A leucine near the end of a helix lay at the centre of this site, where the antibody's heavy-chain and light-chain loops met. The target was an AlpA family transcriptional regulator from Desulfobulbaceae, and the binder was an antibody Fv.

Target sequence: MNTNGGLYMKNTDTLLRLSQVEAIVGLKKSKIYNLIQNKEFPEPFRLGKRSVRWTESAVQAWIQSLSSAGQAHPNDCSQGRS

Starting design: VH: EVQLVESGAEVKKPGASVKVSCKASGYTSSIKLLHWVRQAPGQRLEWMGWIFMDDDHAKYSQKFQDRVTITRDTSASTAYMELSSLRSEDTAIYYCARLVLSVKKVPKPGTKTYEDYWGQGTLVTVSS VL: QSALTQPASVSGSPGQSITISCTGTSSDVGIINYVSWFQQHPGKAPKLMLYDVSTRASGVSSRFSGSKSGNTASLTISGLQAEDEADYYCSSRLLGMRFVFGGGTKLTVL

Predicted complex (target, then binder):
């Protein structure tokens, strides 16, 4: 809701390609898709027939979940999994 | 509650290696990423690297990447940091920590905030 | 790689407010909101006070607040108390979930 100091988008989010996701989280494609298969990373959505994207908010919510005691789930409002 | 317990103090000679352990207890299944941070006497905190506790995927600070290896033993809920080719400037307290990592919109009032967890620190002294 | 810049020391009297600055670049402070602040008493591990620039960690007094302007993050402690005397470090989370810390600021309460 609030835009406080920075990275939040109003009603839209920054869309990330796989290479940008890899840079943000420090993981390579194979690890990311392994986590997706295990339902432990936000799934991408399609942008057209040949492109996939992640919202930045979903990726950041996943990162936040790594520091949470037993609450490592993406925010549902950010298109993350519940 | 999560506790991180590190191995005891070490005294090493230059050129040796040291391996510090960090055992996670409490709700250990909730610690997914563990960091190593060191602090020389009177100096800043320095981030050394992290490891996933579920596998061996690790990342290292560029400063330490040639001399540090971070590993884990899943069955013992323990991470290890090994620093080789020790020098006197490696004398420091070595911490394992679970750090808060992300930006998230502040949720409704009354929802919980995050906290970090740190080991007690392991003093490594490198002297001739 | 690069360190965040903090003043070496600050001081204040009980009841006053003080501010500690943490200056970096656009890539580690300016355009991102991953700045944290840690308090460290002698002989103790650091303790997280603030994360995400201004969000207080669990159990941290509302006397501690944070802000950011340009490439500088700030920690403000109001109603200064003797127990606030400690070293304070800022940090920023970088790409790859890496971290950088400031050089630390010694707060003295006179």
């Amino acid at each position: 809701m609030n835009t406080n100091g920075g990275l939040y988008m109003k009603n839209t989010d920054t869309l990330l390609r796989l290479s940008q996701v890899e840079a943000i989280v420090g993981l390579k494609k194979s690890k990311i898709y392994n986590l997706i298969q295990n339902k432990e990373f936000p799934e991408p959505f399609r942008l057209g027939k040949r492109s996939v994207r992640w919202t930045e908010s979903a990726v950041q919510a996943w990162i936040q979940s790594l520091s949470s005691a037993g609450q490592a789930h993406p925010n549902d409002c950010s298109q993350g999994r519940s | 509650e999560v506790q991180l317990v590190e191995s005891g103090a070490e005294v090493k000679k230059p050129g040796a290696s040291v391996k510090v352990s960090c055992k996670a207890s409490g709700y250990t299944s909730s610690i997914k990423l563990l960091h190593w941070v060191r602090q020389a006497p009177g100096q800043r905190l320095e981030w050394m690297g992290w490891i996933f506790m579920d596998d061996d995927h690790a990342k290292y600070s560029q400063k330490f990447q040639d001399r540090v290896t971070i590993t884990r033993d899943t069955s013992a809920s323990t991470a290890y940091m090994e620093l080789s080719s020790l020098r006197s400037e490696d004398t420091a307290i070595y911490y394992c920590a679970r750090l808060v990592l992300s930006v998230k919109k502040v949720p409704k009032p009354g929802t919980k905030t995050y906290e970090d967890y740190w080991g007690q620190g392991t003093l490594v002294t490198v002297s001739s | 790689q690069s360190a965040l810049t903090q003043p070496a020391s600050v001081s204040g009297s009980p009841g006053q407010s003080i501010t500690i600055s943490c200056t970096g670049t656009s890539s580690d402070v300016g355009i991102i909101n991953y700045v944290s602040w840690f308090q460290q008493h002698p002989g103790k591990a650091p303790k997280l006070m603030l994360y995400d620039v201004s969000t207080r960690a669990s159990g941290v007094s509302s006397r501690f607040s944070g802000s950011k302007s340009g490439n500088t993050a700030s920690l403000t402690i109001s109603g200064l108390q003797a127990e606030d005397e400690a070293d304070y470090y800022c940090s920023s989370r970088l790409l790859g979930m890496r971290f950088v810390f400031g050089g630390g600021t010694k707060l003295t309460v006179l």

All structures and binding effects described here came from computation, not experiment. Residues are numbered sequentially along each chain, not by an antibody numbering scheme.

That leucine, L66, formed a hydrophobic surface with the target's V25, L27, W62 and I63, bordered by polar Q60, Q64 and S67. Each mutant was built on the working design, meaning the best so far, and compared with it.

## Mutant 1: heavy-chain 99 and light-chain 93

With heavy-chain L to W at position 99 and light-chain R to N at position 93, the binder was predicted to perform far below the starting design. Heavy-chain L99 had only grazed target S67, while light-chain R93 had hydrogen-bonded to target Q60 and rested against I63. The mutant could not be placed reliably. Asparagine may have been too short or tryptophan too bulky, but their effects could not be separated. Neither was kept.

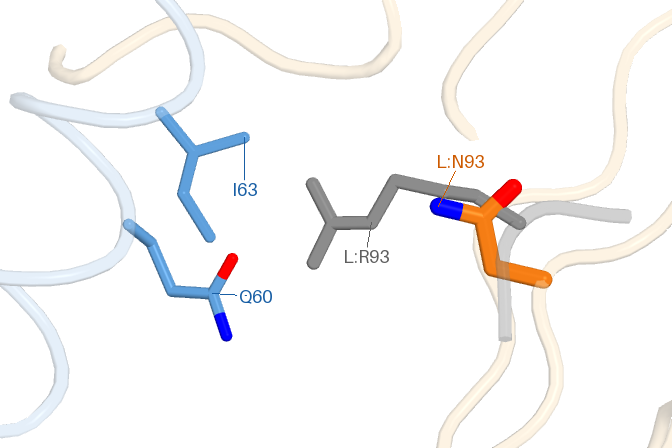
Light-chain R to N at position 93, overlaid on the earlier pose near target Q60 and I63, with the old side chain gray, the new one orange and target residues blue. Here and below, any dashes link polar atoms that lie close in one sampled model; only those that persist from model to model count as bonds in the text.

## Mutant 2: light-chain 96

What light-chain G to P at position 96 did was reduce predicted binding. This CDR-L3 glycine had made backbone-to-backbone hydrogen bonds with target A23 and I24. Proline lacks an amide hydrogen and restricts the backbone, so it may have disturbed a loop shape that glycine allowed. No dependable pose was available to confirm this, and glycine stayed.

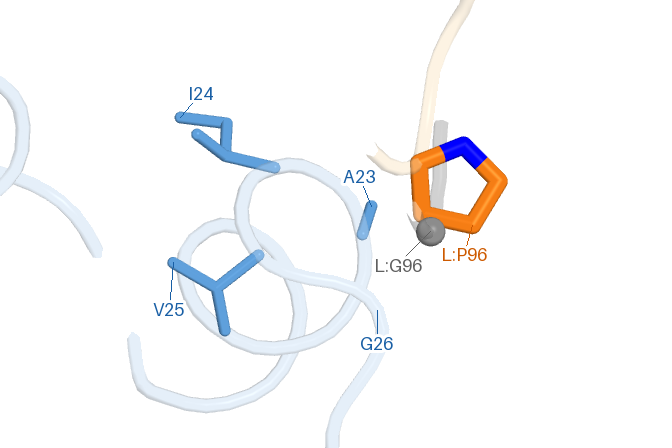
Light-chain G to P at position 96, beside target A23, I24, V25 and G26.

## Mutant 3: heavy-chain 52

When the binder took heavy-chain F to H at position 52, its complex was expected to form far less readily. The CDR-H2 phenylalanine had lain against target L27, W62 and L66. Histidine, smaller and more polar, probably suited this greasy patch poorly, although the mutant's placement was uncertain. Phenylalanine was retained.

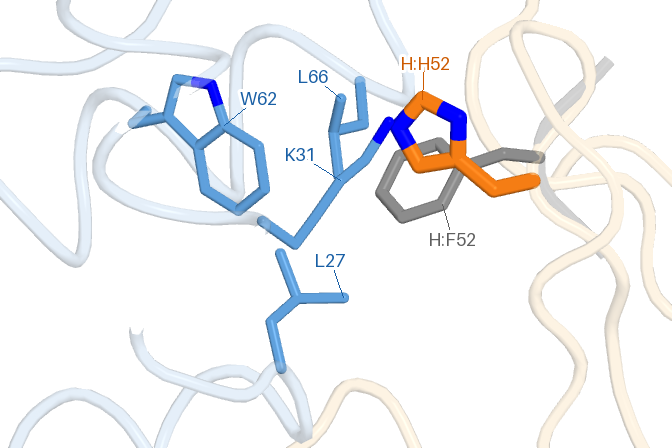
Heavy-chain F to H at position 52, overlaid on the earlier pose with target L27, K31, W62 and L66.

## Mutant 4: heavy-chain 98

The binder with heavy-chain R to L at position 98 was predicted to bind less avidly than the working design. The arginine, at the base of CDR-H3, had touched target S67 and hydrogen-bonded to its backbone. A leucine side chain cannot make that bond, a plausible cause, though no trustworthy pose emerged. The substitution was dropped.

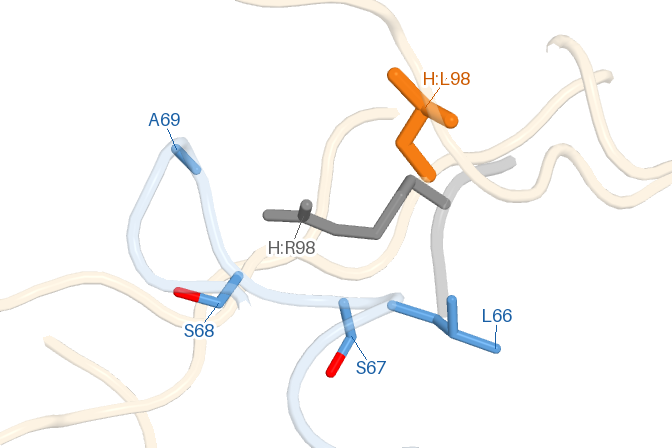
Heavy-chain R to L at position 98, overlaid on the earlier pose with target L66, S67, S68 and A69.

## Mutant 5: light-chain 96

Assessed computationally, the mutant with light-chain G to K at position 96 underperformed the working design. Its pose was too uncertain to show whether the backbone bonds to target A23 and I24 survived. Lysine has the amide hydrogen that proline lacks, so the shared problem was more likely the loss of glycine's small size or flexibility. Glycine stayed.

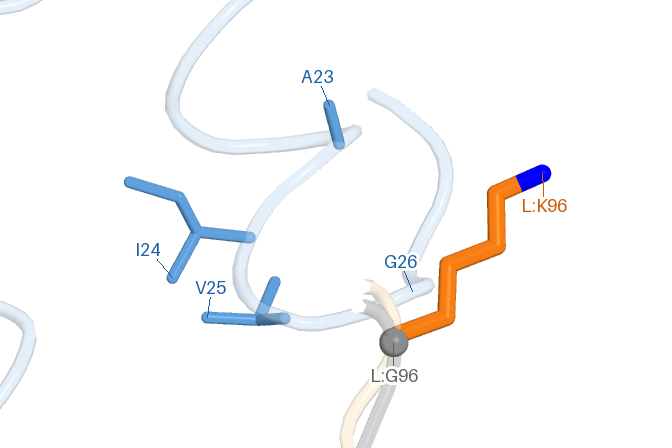
Light-chain G to K at position 96, beside target A23, I24, V25 and G26.

## Mutant 6: heavy-chain 30

Heavy-chain S to T at position 30 basically left predicted binding as it was. The CDR-H1 serine had sat against target A69; in a shifted pose, threonine brushed L66, S68 and G70. This edge of the site seemed to accept either small hydroxyl side chain, and the working design kept serine.

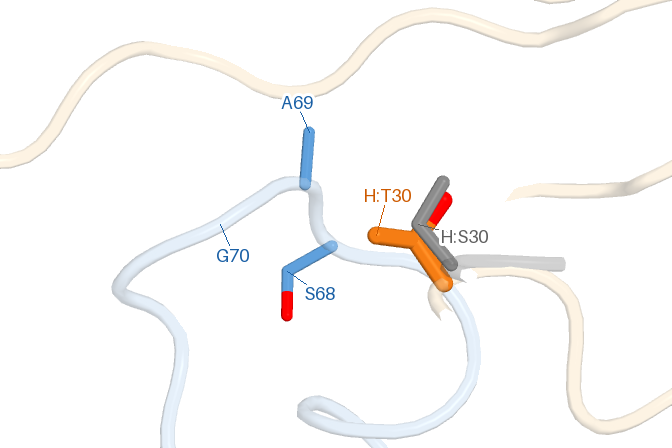
Heavy-chain S to T at position 30, near target S68, A69 and G70.

## Mutant 7: heavy-chain 114

With heavy-chain Y to N at position 114, the complex was expected to form about as readily as before. Tyrosine had hydrogen-bonded to target Q64 and leaned on Q64 and S68, whereas asparagine made no lasting contact. The pose shifted, bringing heavy-chain Y27 against target A72 and heavy-chain T113 against target S68, which may have offset the loss. The substitution was not carried forward.

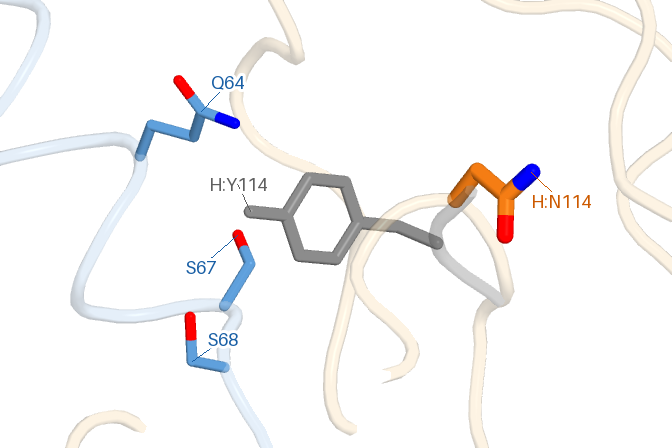
Heavy-chain Y to N at position 114, near target Q64, S67 and S68.

## Mutant 8: heavy-chain 110

The binder with heavy-chain G to S at position 110 was predicted to bind more avidly than the working design. Neither residue held a steady contact with the target. As the pose moved, heavy-chain K59 left target G26, and heavy-chain Y114 lost its hydrogen bond and packing with target Q64. The contacts did not explain the gain, though serine may have restrained the long CDR-H3 loop. This mutant became the working design.

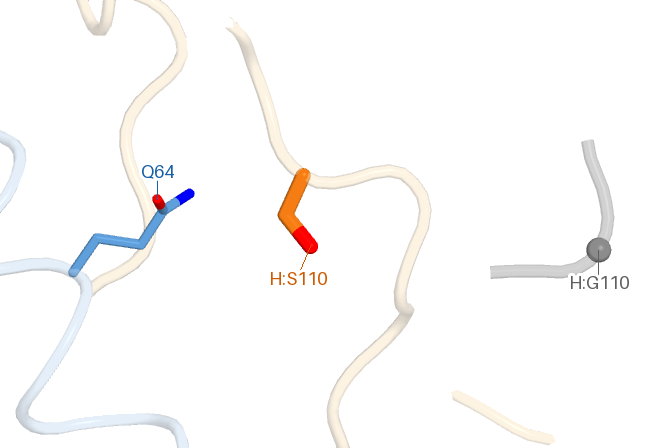
Heavy-chain G to S at position 110, with target Q64 and the old binder overlaid on the new pose.

## Mutant 9: light-chain 34 and 93

Light-chain Y to H at position 34 and R to Y at position 93 were assessed together, and the modelled binder underperformed the working design. Both original residues had hydrogen-bonded to target Q60, and the arginine had also packed against I63. Histidine now made no stable contact, the new tyrosine merely skimmed Q60, and heavy-chain H57 lost contact with target K31. Losing the bonds to Q60 was a likely cause, but neither substitution could be singled out. Both were discarded.

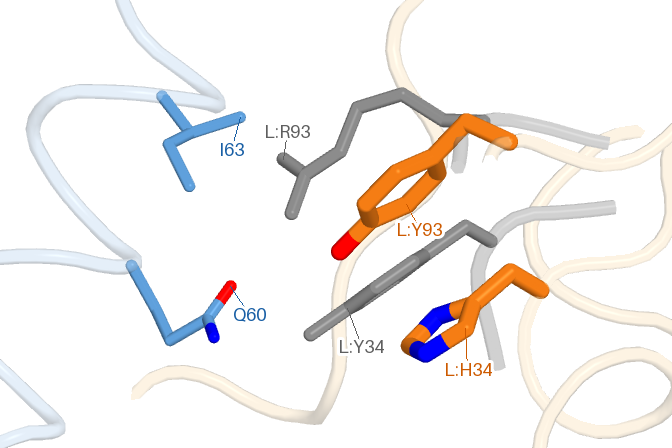
Light-chain Y to H at position 34 and R to Y at position 93, near target Q60 and I63.

## Mutant 10: heavy-chain 114

Heavy-chain Y to T at position 114 left computed binding essentially unchanged. Tyrosine by then lay against target S68 and Q71; threonine, in a shifted pose, had no consistent partner. As with asparagine, the ring appeared dispensable, but its removal brought no gain and tyrosine remained.

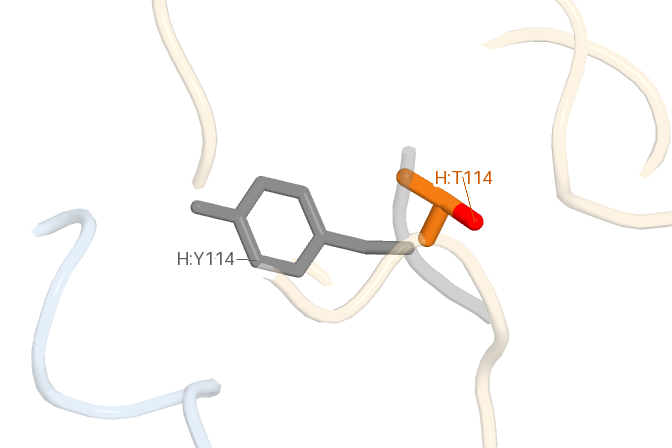
Heavy-chain Y to T at position 114, with the old binder overlaid on the new pose and no target residue close enough to draw.

## Mutant 11: heavy-chain 112

After heavy-chain K to H at position 112, the complex was predicted to form more readily. Lysine had made no persistent contact, while histidine lightly touched target G70. The pose shifted and heavy-chain Y114 again packed against target Q64. A compact, mostly neutral ring may have let CDR-H3 settle better than a long, charged side chain did. The substitution joined the working design.

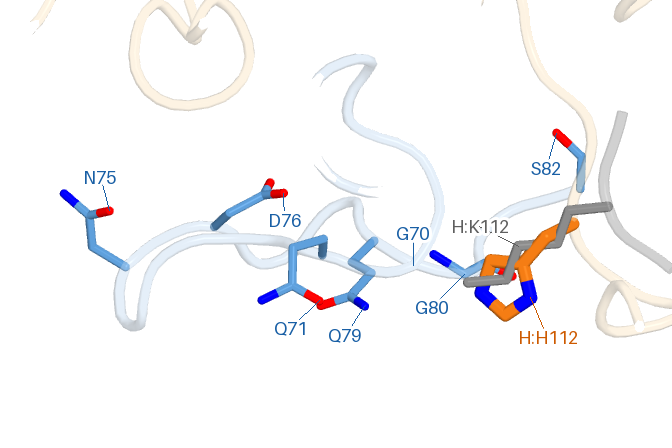
Heavy-chain K to H at position 112, with target residues including G70, Q71, N75 and D76.

## Mutant 12: heavy-chain 52 and 114

The binder with heavy-chain F to M at position 52 and Y to R at position 114 was expected to bind far less avidly than the working design. Methionine kept phenylalanine's contacts with target L27 and W62 but missed L66. Arginine lost the packing and hydrogen bond that tyrosine had regained with target Q64, and in the altered pose heavy-chain V106 left target Q60 and A61. Earlier mutants made the loss of phenylalanine the stronger suspect, but neither substitution was tested alone. Neither was adopted.

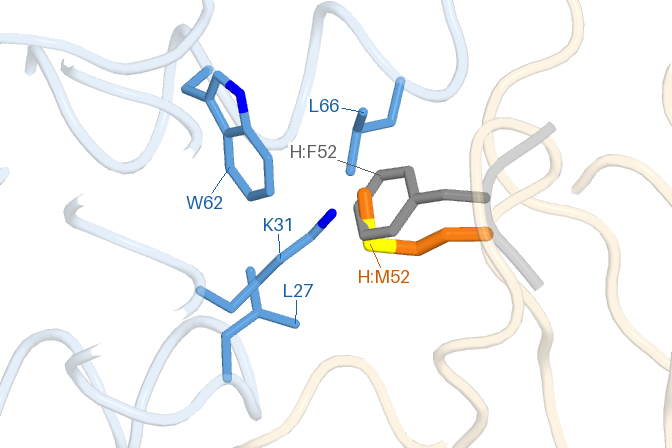
Heavy-chain F to M at position 52, with target L27, K31, W62 and L66.

## Mutant 13: heavy-chain 104

When heavy-chain K to R at position 104 was assessed, the binder was predicted to perform like the working design. Neither side chain engaged the target steadily, and the positive charge was preserved, which probably explained the similar outcome. The working design was left as it stood.

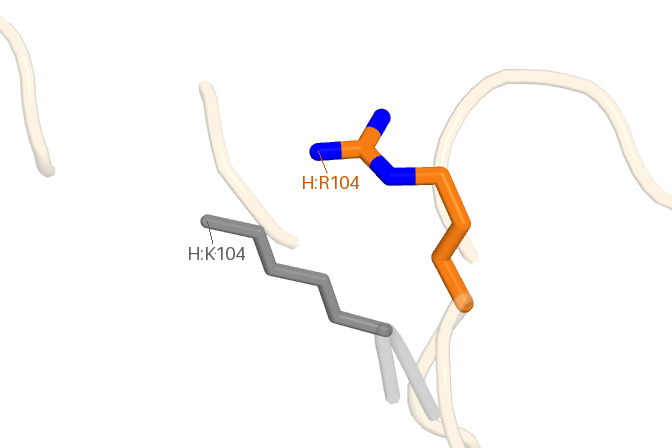
Heavy-chain K to R at position 104, with no target residue close enough to draw.

## Mutant 14: heavy-chain 104 and light-chain 30

What heavy-chain K to R at position 104 and light-chain G to K at position 30 did together was boost predicted binding. Neither original residue had made a steady contact. The arginine now grazed target Q60 and heavy-chain V103 gained packing against target I63, while the CDR-L1 lysine found no regular partner. Since arginine alone had changed little, the lysine appeared to matter, by itself or in combination, though its contacts did not show why. Both were carried forward.

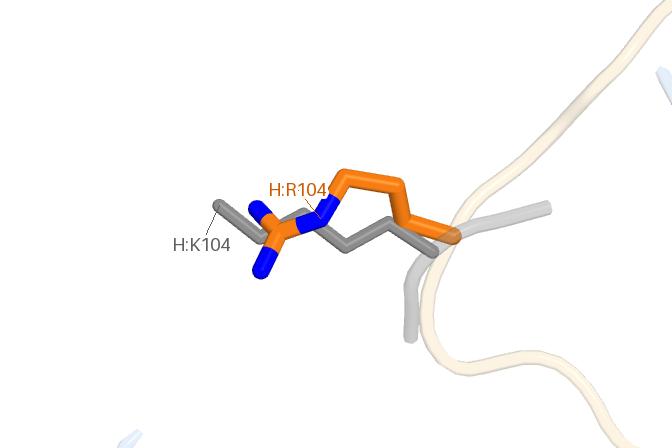
Heavy-chain K to R at position 104 in the double mutant, with no target residue near enough to show.

## Mutant 15: light-chain 96

With light-chain G to R at position 96, the complex was expected to form far less readily. Arginine preserved glycine's backbone bonds to target A23 and I24 and added packing against G26, so the contacts did not account for the loss. Taken with proline and lysine, it suggested that a side chain here strained or crowded the loop. Glycine was kept.

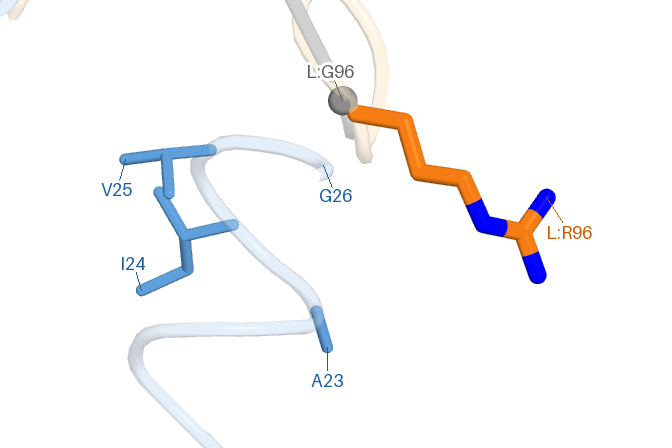
Light-chain G to R at position 96, beside target A23, I24, V25 and G26.

## The resulting design

Mutant 14 was the best overall, with a confidently modelled interface and predicted binding far better than at the start. It carried heavy-chain K to R at position 104, G to S at position 110 and K to H at position 112, plus light-chain G to K at position 30.

Final design: VH: EVQLVESGAEVKKPGASVKVSCKASGYTSSIKLLHWVRQAPGQRLEWMGWIFMDDDHAKYSQKFQDRVTITRDTSASTAYMELSSLRSEDTAIYYCARLVLSVRKVPKPSTHTYEDYWGQGTLVTVSS VL: QSALTQPASVSGSPGQSITISCTGTSSDVKIINYVSWFQQHPGKAPKLMLYDVSTRASGVSSRFSGSKSGNTASLTISGLQAEDEADYYCSSRLLGMRFVFGGGTKLTVL

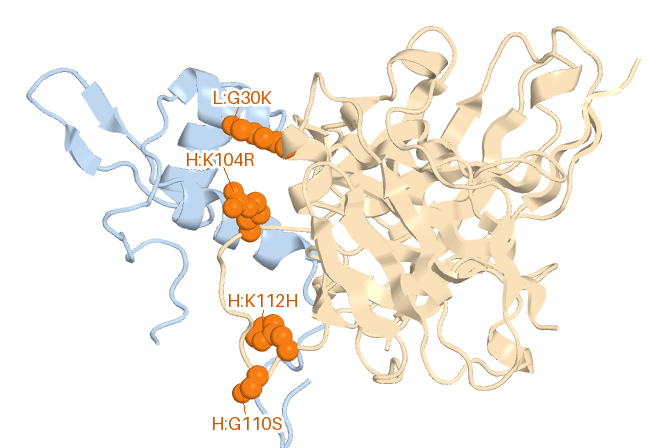
The whole final complex, with the target pale blue, the binder pale orange and side chains that differ from the start as orange spheres.

## What the target wanted

The predictions favored hydrophobic cover for the target's central patch: phenylalanine at heavy-chain 52 against L27, W62 and L66, accompanied by heavy-chain L101 and light-chain M97, which were never varied. Around it they favored arginine at heavy-chain 98, bonding to the target backbone at S67 or S68, and light-chain Y34 and R93, tested only in double mutants, bonding to target Q60. Beside target A23 and I24, glycine at light-chain 96 was preferred to every replacement tried.

Heavy-chain 30 and 114 tolerated small polar residues. The predicted gains came from loop positions that had lacked steady target contact, and in the final model CDR-H3 lay along the target from Q60 to G70. The predictions thus favored varying those peripheral positions, while avoiding a polar replacement at heavy-chain 52, the loss of hydrogen-bond donors to target Q60 or the backbone near S67, and added bulk at light-chain 96.